A minibinder on the strands of CutA

The binder covered a largely nonpolar patch of β-strands on CutA, a divalent-cation tolerance protein from Verrucomicrobia subdivision 6, together with part of an adjoining helix. All structures and binding effects described here came from computation rather than measurement.

The target sequence: MKRAGIANLRFFPNSELRNPNSEFRNHNFPKSLTPYMQISILLTTVAQKSDARRLATASLQHRSAACIQIISGIESHYLWKGKKTTSREYLVMAKTTTGRSKSLEKLWQKIHPYDCPELITLSGRAATAYARWVVASVSS

The starting binder, of 82 residues: SLADLTPEQRAVVARIRRMLEAILRYLEEEMARQAAEGSSSEEAAQQRAANAAEAELIRDHLEGLKNGNFEFDPDKVFPFPQ

Backbone model:
């Protein structure tokens, strides 16, 4: 029995790219100093390392993701049926293109071991050389 | 906006922030290990560049969470497919 996975956040592009003046207030990325391209990051968690590996293998075989990291040792603290629950999980992070993001989401929904998995999609900027590699890895 | 989040939405944001912080910690540890090894191979240089690009992406999203530069996606990908 696993927790409902509900988080779908859409981040605005880096605020320097949006051109609305009120959102352009951060020193992290001066506008236009470094060329960037958009990519997508998808995140999920699983209880078993074998499931994390299965997600990673399927994502790469379908060319829906360019690379996958599996990060162990995540402690999850949540309420389940009113009881505080603590578990150890594996975090699975995939990098892909904006165009492949929906395909990867559908794949993960299809093969995920949980009835209601956590699926988080993030968008952002990556340095052009890295983003081109991501694009090339999922193109065919 | 952060001020308009329900308590459930705030919990989700907090969960995402913890996940991103864990990812960033992992990447920073990897980059520190690579620097301590001092390898000058092409493969090591590419790995360092990839880790740096990923860490920067994660930092951008952490900053977006801190500043409320996001919205919950109305086209979200759940519930689990039937």
């Amino acid at each position: 029995m696993k927790r409902a996975g509900i988080a779908n956040l859409r981040f605005f592009p880096n605020s320097e790219l949006r051109n609305p003046n009120s959102e352009f207030r951060n020193h992290n990325f001066p506008k236009s100093l470094t060329p960037y391209m958009q990519i997508s990051i998808l995140l999920t968690t699983v209880a078993q390392k074998s499931d994390a590996r299965r997600l990673a293998t399927a994502s790469l075989q379908h060319r829906s993701a360019a690379c996958i990291q599996i990060i162990s040792g995540i402690e999850s603290h949540y309420l389940w049926k009113g009881k505080k629950t603590t578990s150890r999980e594996y975090l699975v992070m995939a990098k892909t293109t904006t165009g492949r993001s929906k395909s990867l989401e559908k794949l993960w929904q299809k093969i995920h071991p949980y009835d209601c998995p956590e699926l988080i999609t993030l968008s952002g900027r990556a340095a052009t050389a890295y983003a081109r590699w991501v694009v090339a890895s999922v193109s065919s | 906006s952060l001020a308009d989040l329900t308590p459930e939405q705030r919990a989700v944001v907090a969960r995402i922030r913890r996940m991103l912080e864990a990812i960033l910690r992992y990447l920073e540890e990897e980059m520190a290990r690579q620097a301590a090894e001092g390898s000058s191979s092409e493969e090591a240089a590419q790995q360092r560049a990839a880790n740096a690009a990923e860490a920067e992406l994660i930092r951008d999203h952490l900053e977006g969470l801190k500043n409320g530069n996001f919205e919950f996606d109305p086209d979200k990908v759940f519930p689990f497919p039937q």

The binder's first helix lay over target L9, L43, L91 and I120, and its second ran from target Y130 to F11. A short binder strand and its flanking loops paired with the target backbone between N8 and F12. Each variant was built on the baseline, the best design up to that point, and compared with it. All mutations were in the binder.

H61D+V77K was predicted to be severely damaging, and no reliable complex was modelled. Binder H61, in the second helix, had rested against target F11, L122 and S123 and hydrogen-bonded to the S123 backbone, whereas loop residue V77 only grazed target N8. Aspartate may have been too short and too costly to desolvate among those nonpolar groups, although the mutations were not separated.

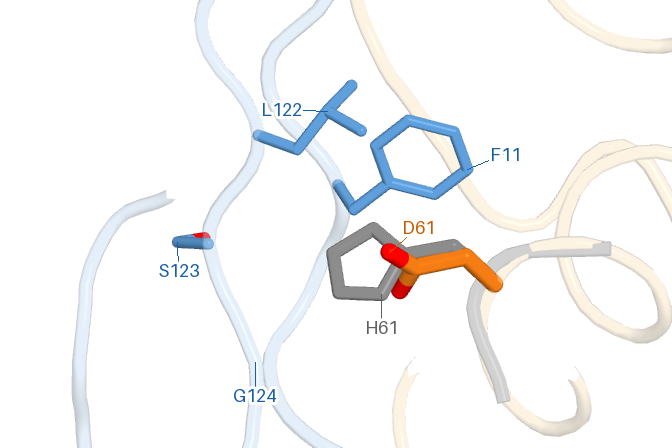
H61D overlaid on the earlier pose near target F11, L122 and S123, with the old side chain gray, the new one orange and target residues blue. Here and below, any dashes link polar atoms that lie close in one sampled model; some don't hold up in repeat predictions, and the text doesn't count them.

With L20E+L65N, predicted binding weakened sharply and the binding mode became uncertain. Binder L20, in the first helix, had contacted target L122, and L65, in the second, target F11. Both replacements offered polar groups to partners whose side chains could not hydrogen-bond with them, a plausible reason for the loss.

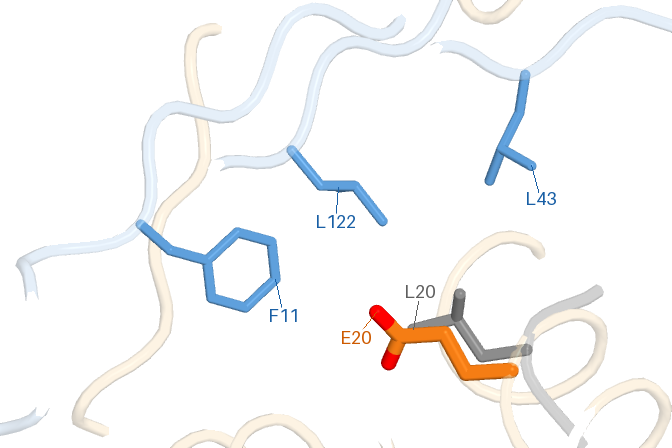
L20E overlaid on the earlier pose near target F11, L43 and L122.

H61Q+F70L was predicted to weaken binding. Binder Q61 kept the hydrogen bond and the contacts with target F11 and L122, but packed less against S123. In the binder's strand, L70 retained target F11 but no longer reached L9. The binder shifted, and its D73 lost the backbone pairing with target N8, so small local changes appeared to spread along the strand.

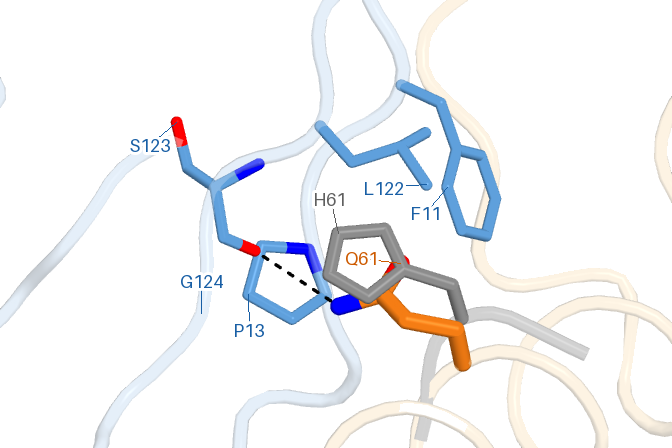
H61Q beside target F11, L122 and S123.

A heavy loss of binding was predicted for R15V+D60Y+E71L, which left no dependable pose. Binder R15, in the first helix, had formed salt bridges with target E89 and E118, and strand residue E71 another with target R10. D60 had scarcely met target R125. Removing charge pairs at two separate sites may have been too much.

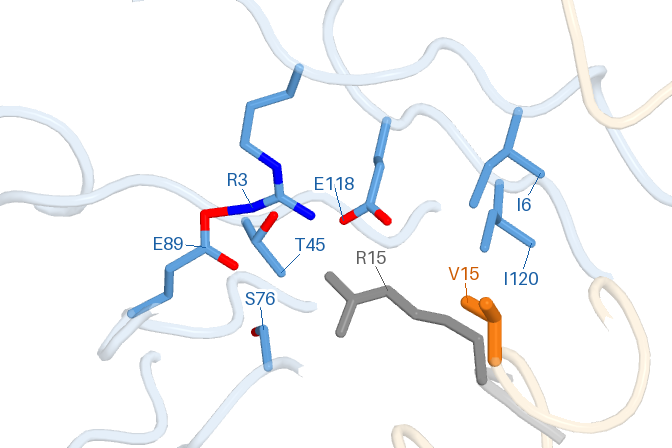
R15V near target R3, S76, E89 and E118.

E54H+F70L was predicted to be tolerated, with no clear gain. In the second helix, binder H54 gave up the salt bridge to target K95 and the hydrogen bond to Q69, but still lay against K95 and bonded to Y130. L70 again lost target L9, while binder D60 gained contacts with target P13 and N14. The salt bridge seemed dispensable, and suspicion for the earlier H61Q+F70L loss moved toward H61Q.

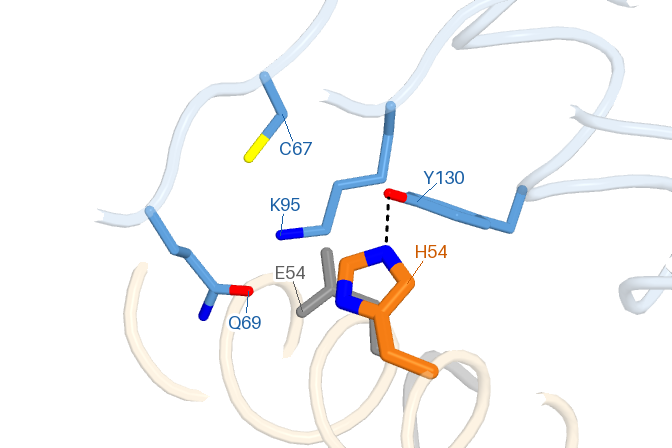
E54H among target Q69, K95 and Y130.

For A53K+E71L+F80V the prediction was strongly damaging, without a settled binding mode. Binder A53 had sat against target Y130, and F80, in the tail, had only brushed target C116. Lysine may have crowded the tyrosine, and E71L again removed the acidic partner of target R10, but neither explanation was tested alone.

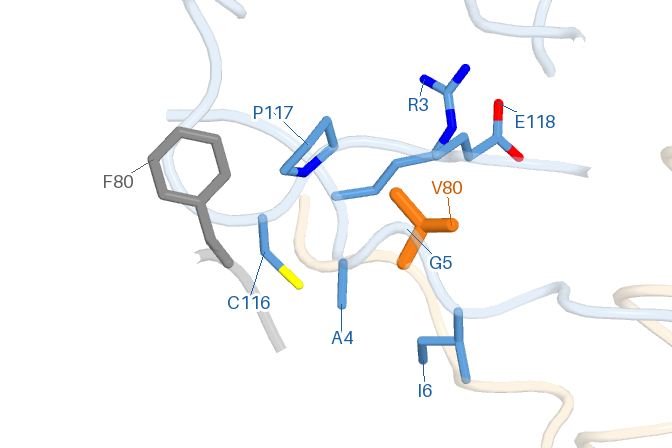
F80V overlaid on the earlier pose near target A4, G5 and C116.

M19K+A53G+L57V+K76Y left predicted binding essentially unchanged. Binder K19 exchanged methionine's contact with target I120 for one with T45 and a salt bridge to E118. The smaller G53 drew away from target Y130, and V57 kept target I39 and I41 but lost G124 and R125. Y76 lay on target I6 and A7 instead of N8. The binder shifted, and gains and losses may have cancelled, so the starting design remained the baseline.

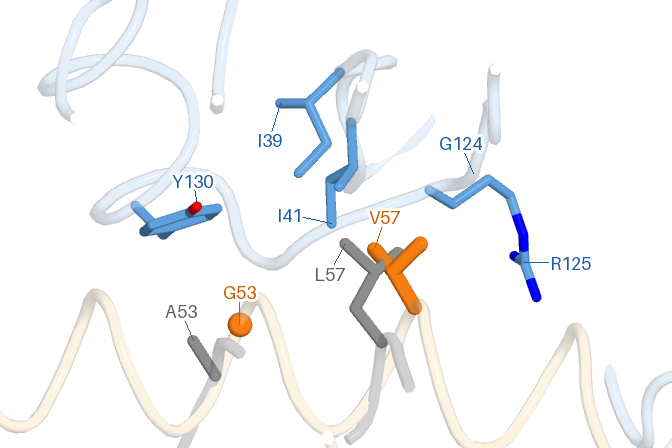
L57V and A53G near target I39, I41, G124 and Y130.

R15L+L20K+E63D was predicted to weaken binding greatly, and its placement on the target was unresolved. Binder L15 could not replace arginine's salt bridges, and K20 put a charge where leucine had met target L122. E63 had made no lasting contact, so the first two mutations were the likelier causes.

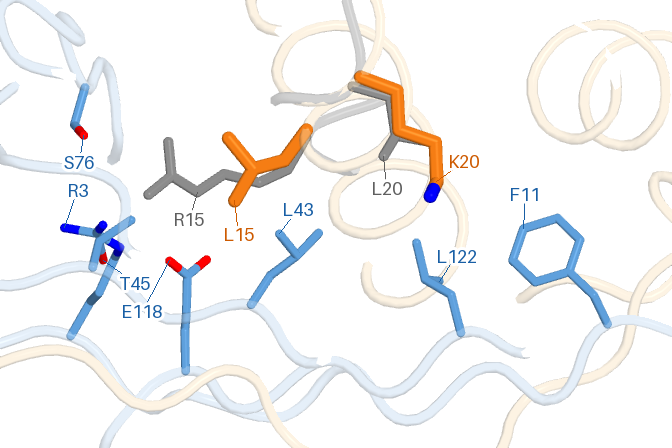
R15L and L20K overlaid on the earlier pose near target E118 and L122.

N69Q+V77T+F80Y was predicted to be advantageous and became the baseline. Binder Q69 kept the backbone hydrogen bond to target F12, though with less packing, and T77 only grazed target I6. Y80 gained an aromatic partner in target Y78, and binder P79 settled against target I6. A better-seated tail could explain the gain, although no single mutation could be credited.

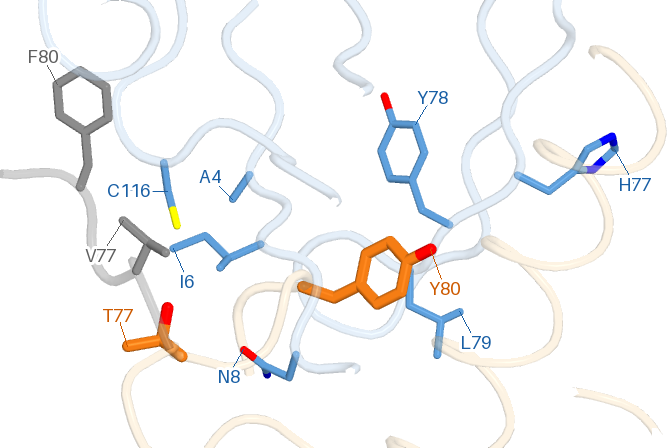
F80Y and V77T near target I6, N8 and Y78, with the old binder overlaid on the new pose.

Predicted binding fell steeply with R15S+L20F+F70E, which gave no trustworthy complex. Serine was probably too short to preserve binder R15's bonds to target T45, S76, E89 and E118. Phenylalanine added bulk where L20 had lightly touched target L43 and L122, and glutamate replaced a ring that had covered target L9 and F11. Any of these could have contributed.

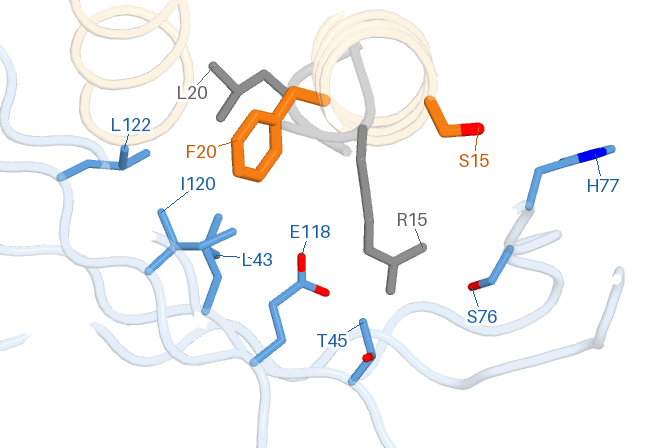
R15S and L20F overlaid on the earlier pose near target L43, E118 and L122.

R15F+H61E+Y80F was predicted to be highly damaging, with the pose left in doubt. Binder position 15 lost its polar bonds, position 61 acquired an acid beside target F11 and L122, and position 80 lost the hydroxyl from the ring that lay on target Y78. Since the starting design had carried F80, the other two mutations looked more suspect.

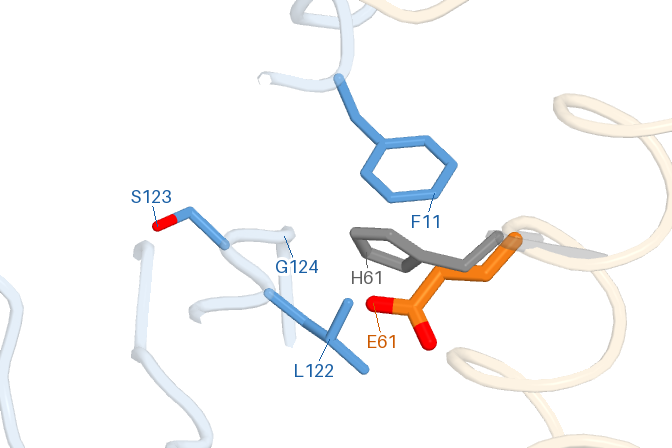
H61E overlaid on the earlier pose near target F11, L122 and S123.

E54M+T77V+P79F was predicted to be neutral. Binder M54 surrendered glutamate's polar bonds but stayed against target K95 and Y130 and also reached I41, suggesting that nonpolar packing could stand in for the charge pair. In the tail, V77 remained peripheral, and F79 lost proline's backbone bond to target G5 and its contact with I6, which binder F78 took up. The baseline was retained.

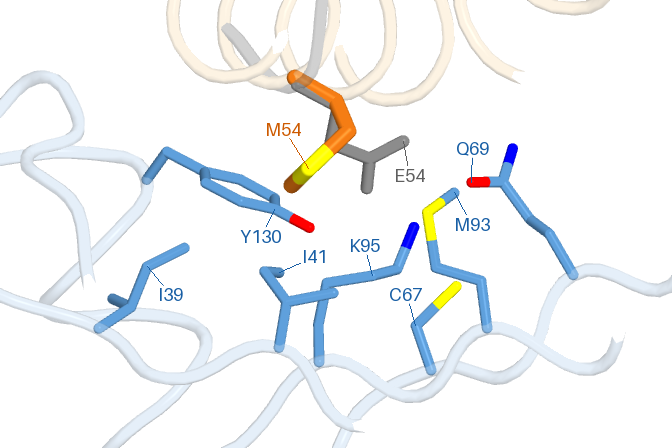
E54M among target I41, K95 and Y130.

The combination A50R+E54Q+K76G+T77V was predicted to be tolerated, but did not displace the baseline. Binder R50 reached target W133 in place of Y130, and Q54 hydrogen-bonded to target Q69 and K95 without needing a charge. G76 lost lysine's packing and its salt bridge to target E105, while V77 stayed at the margin. These positions appeared permissive.

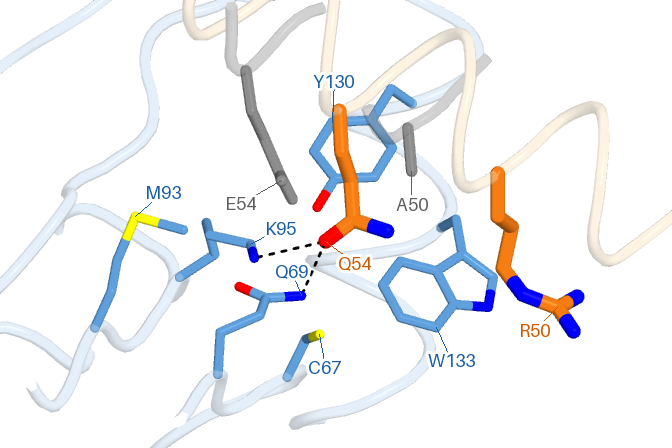
E54Q and A50R near target Q69, K95, Y130 and W133.

I23T+H61Q+T77E was predicted to weaken binding drastically, and no convincing pose emerged. Binder I23, in the first helix, had nestled among target L43, I71, L91 and M93, a nonpolar cluster that the smaller, polar threonine would be expected to fill poorly. H61Q was already suspect, and T77E added a charge near target I6, so the cause could not be assigned.

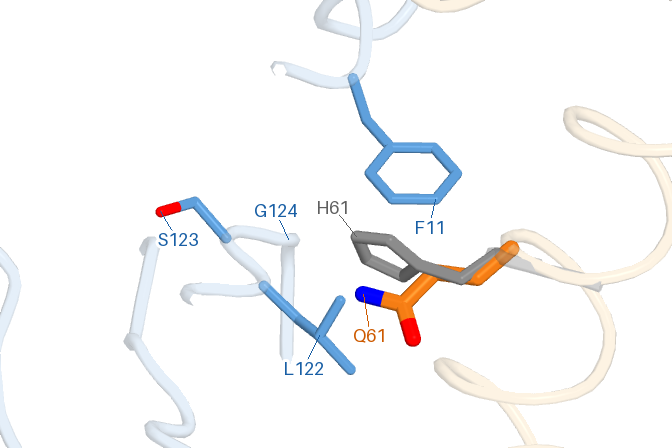
H61Q overlaid on the earlier pose near target F11, L122 and S123.

H61M+Y80F was predicted to strengthen binding, and both mutations were carried forward. Binder M61 could not make histidine's hydrogen bond to the target S123 backbone, but it kept F11 and L122 and extended to I41. F80 moved from target Y78 onto G5, A7, E118 and I120. Either move could have helped. Set beside the aspartate, glutamate and glutamine variants, this suggested that position 61 benefited more from nonpolar packing than from a hydrogen bond.

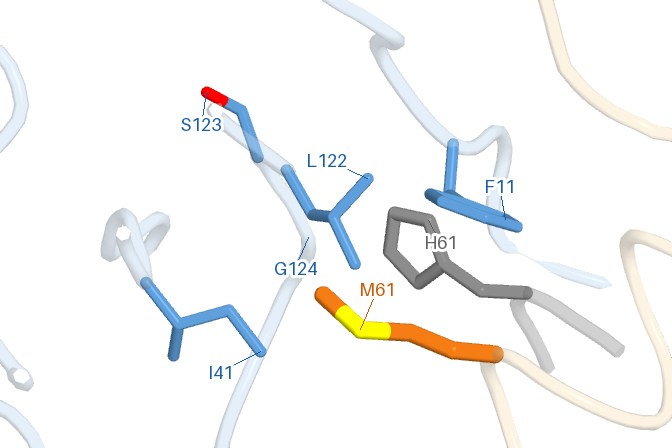
H61M among target F11, I41 and L122.

Y26F+A50Q+E54M+K76S was predicted to be advantageous, giving a new baseline. Binder F26 kept tyrosine's contacts with target Q69 and I71, Q50 spanned target Y130 and W133, and M54 lay among target I41, M93, K95 and Y130. Binder S76 hydrogen-bonded to the target N8 backbone, removing a lysine that had sat near the like charge of target K102. Binder N51 and T77 gained hydrogen bonds to target Q69 and the I6 backbone, respectively. Because E54M had earlier appeared in a neutral variant, the benefit may have depended on its companions.

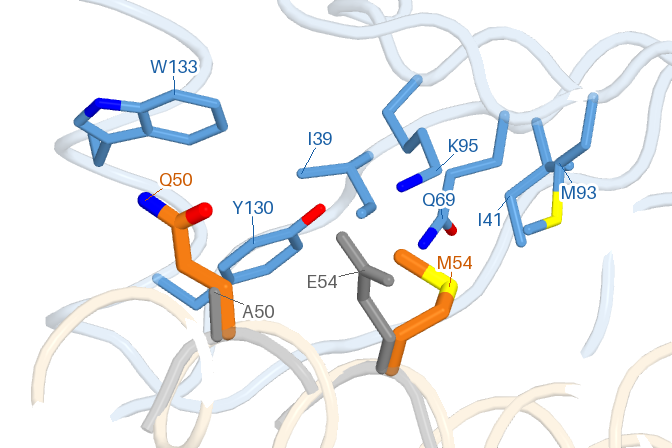
E54M and A50Q near target I41, M93, K95, Y130 and W133.

R15Q+D73F+F80W made little difference to predicted binding and was not retained. Binder Q15 replaced the salt bridge to target E118 with a hydrogen bond and removed a positive charge near target R3. F73 preserved the backbone pairing with target N8 and added contact with R10. W80 covered target G5, A7, E118 and I120, whereas F80 in this baseline lay on A4. Arginine was thus replaceable here, perhaps because glutamine still engaged E118.

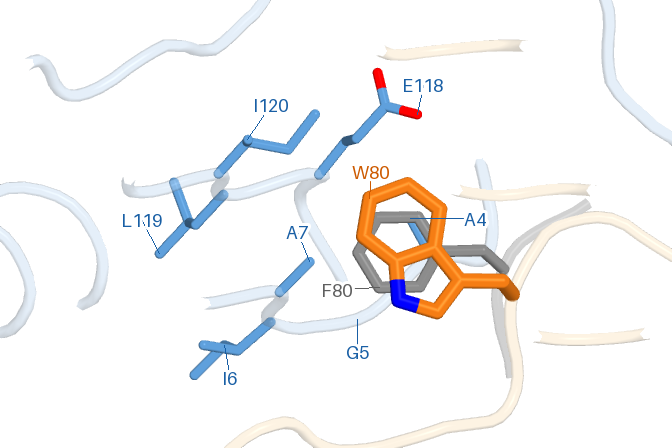
F80W near target G5, A7, E118 and I120.

I23L+F26L+A53L+D75Q was predicted to be very damaging, although a pose was still obtained. Binder L23 traded target L43 for I71, and L26 lost target Q69. L53 added target A129 to its contact with Y130, and Q75 hydrogen-bonded to target K102. Elsewhere, binder Q50, N51 and L57 lost contacts with target Y130, Q69 and G124, respectively. Altered side-chain shapes may have unseated the second helix, but these modest changes did not fully explain so large a loss.

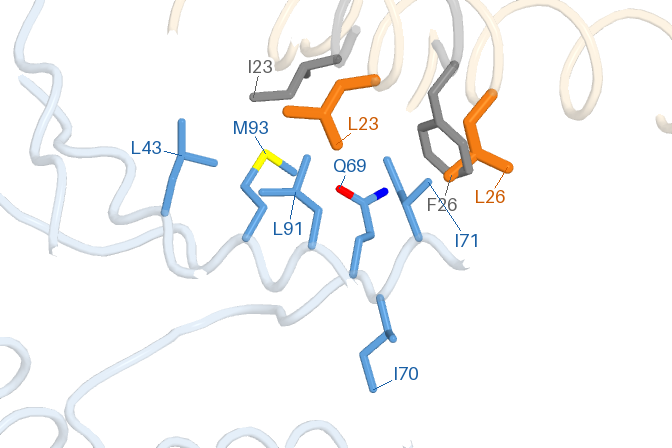
I23L and F26L near target L43, Q69, I71, L91 and M93.

The best design overall carried Y26F+A50Q+E54M+H61M+N69Q+K76S+V77T, with position 80 back at its original phenylalanine. It was predicted to bind far more strongly than the starting design, through a confidently modelled interface.

Its sequence: SLADLTPEQRAVVARIRRMLEAILRFLEEEMARQAAEGSSSEEAAQQRAQNAAMAELIRDMLEGLKNGQFEFDPDSTFPFPQ

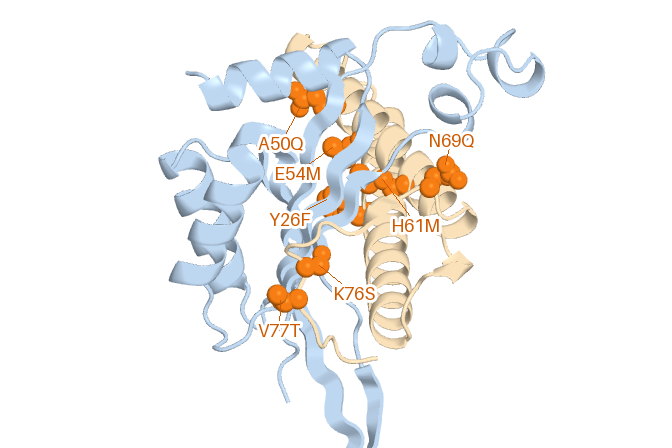
The final complex, with the target pale blue, the binder pale orange and side chains that differ from the start as orange spheres.

The predictions favored a nonpolar centre on both binder helices. I16, M19, L20 and I23 covered target L9, L43, L91, M93, I120 and L122, while M54, L57, M61 and L65 covered the stretch from target Y130 across I41 to F11. Binder F26 and Q50 extended this cover to target I71 and W133. Positions 54 and 61 carried methionine in the best design, although 54 also accepted polar residues.

Along the target's edge, the predictions favored backbone pairing from binder positions 69, 71, 73 and 77, supported by F70 and F72 on target L9, E71 opposite target R10, and a small hydrogen-bonding residue at 76. Position 15 was best served by a long polar side chain, arginine or glutamine, directed at target E118.

The choices to avoid were charges at binder positions 20 and 70, acids or glutamine at 61, short or nonpolar residues at 15, leucine at 71, large residues at 53, and departures from isoleucine at 23. Each occurred only alongside other mutations, so these were tendencies in the predictions rather than isolated effects.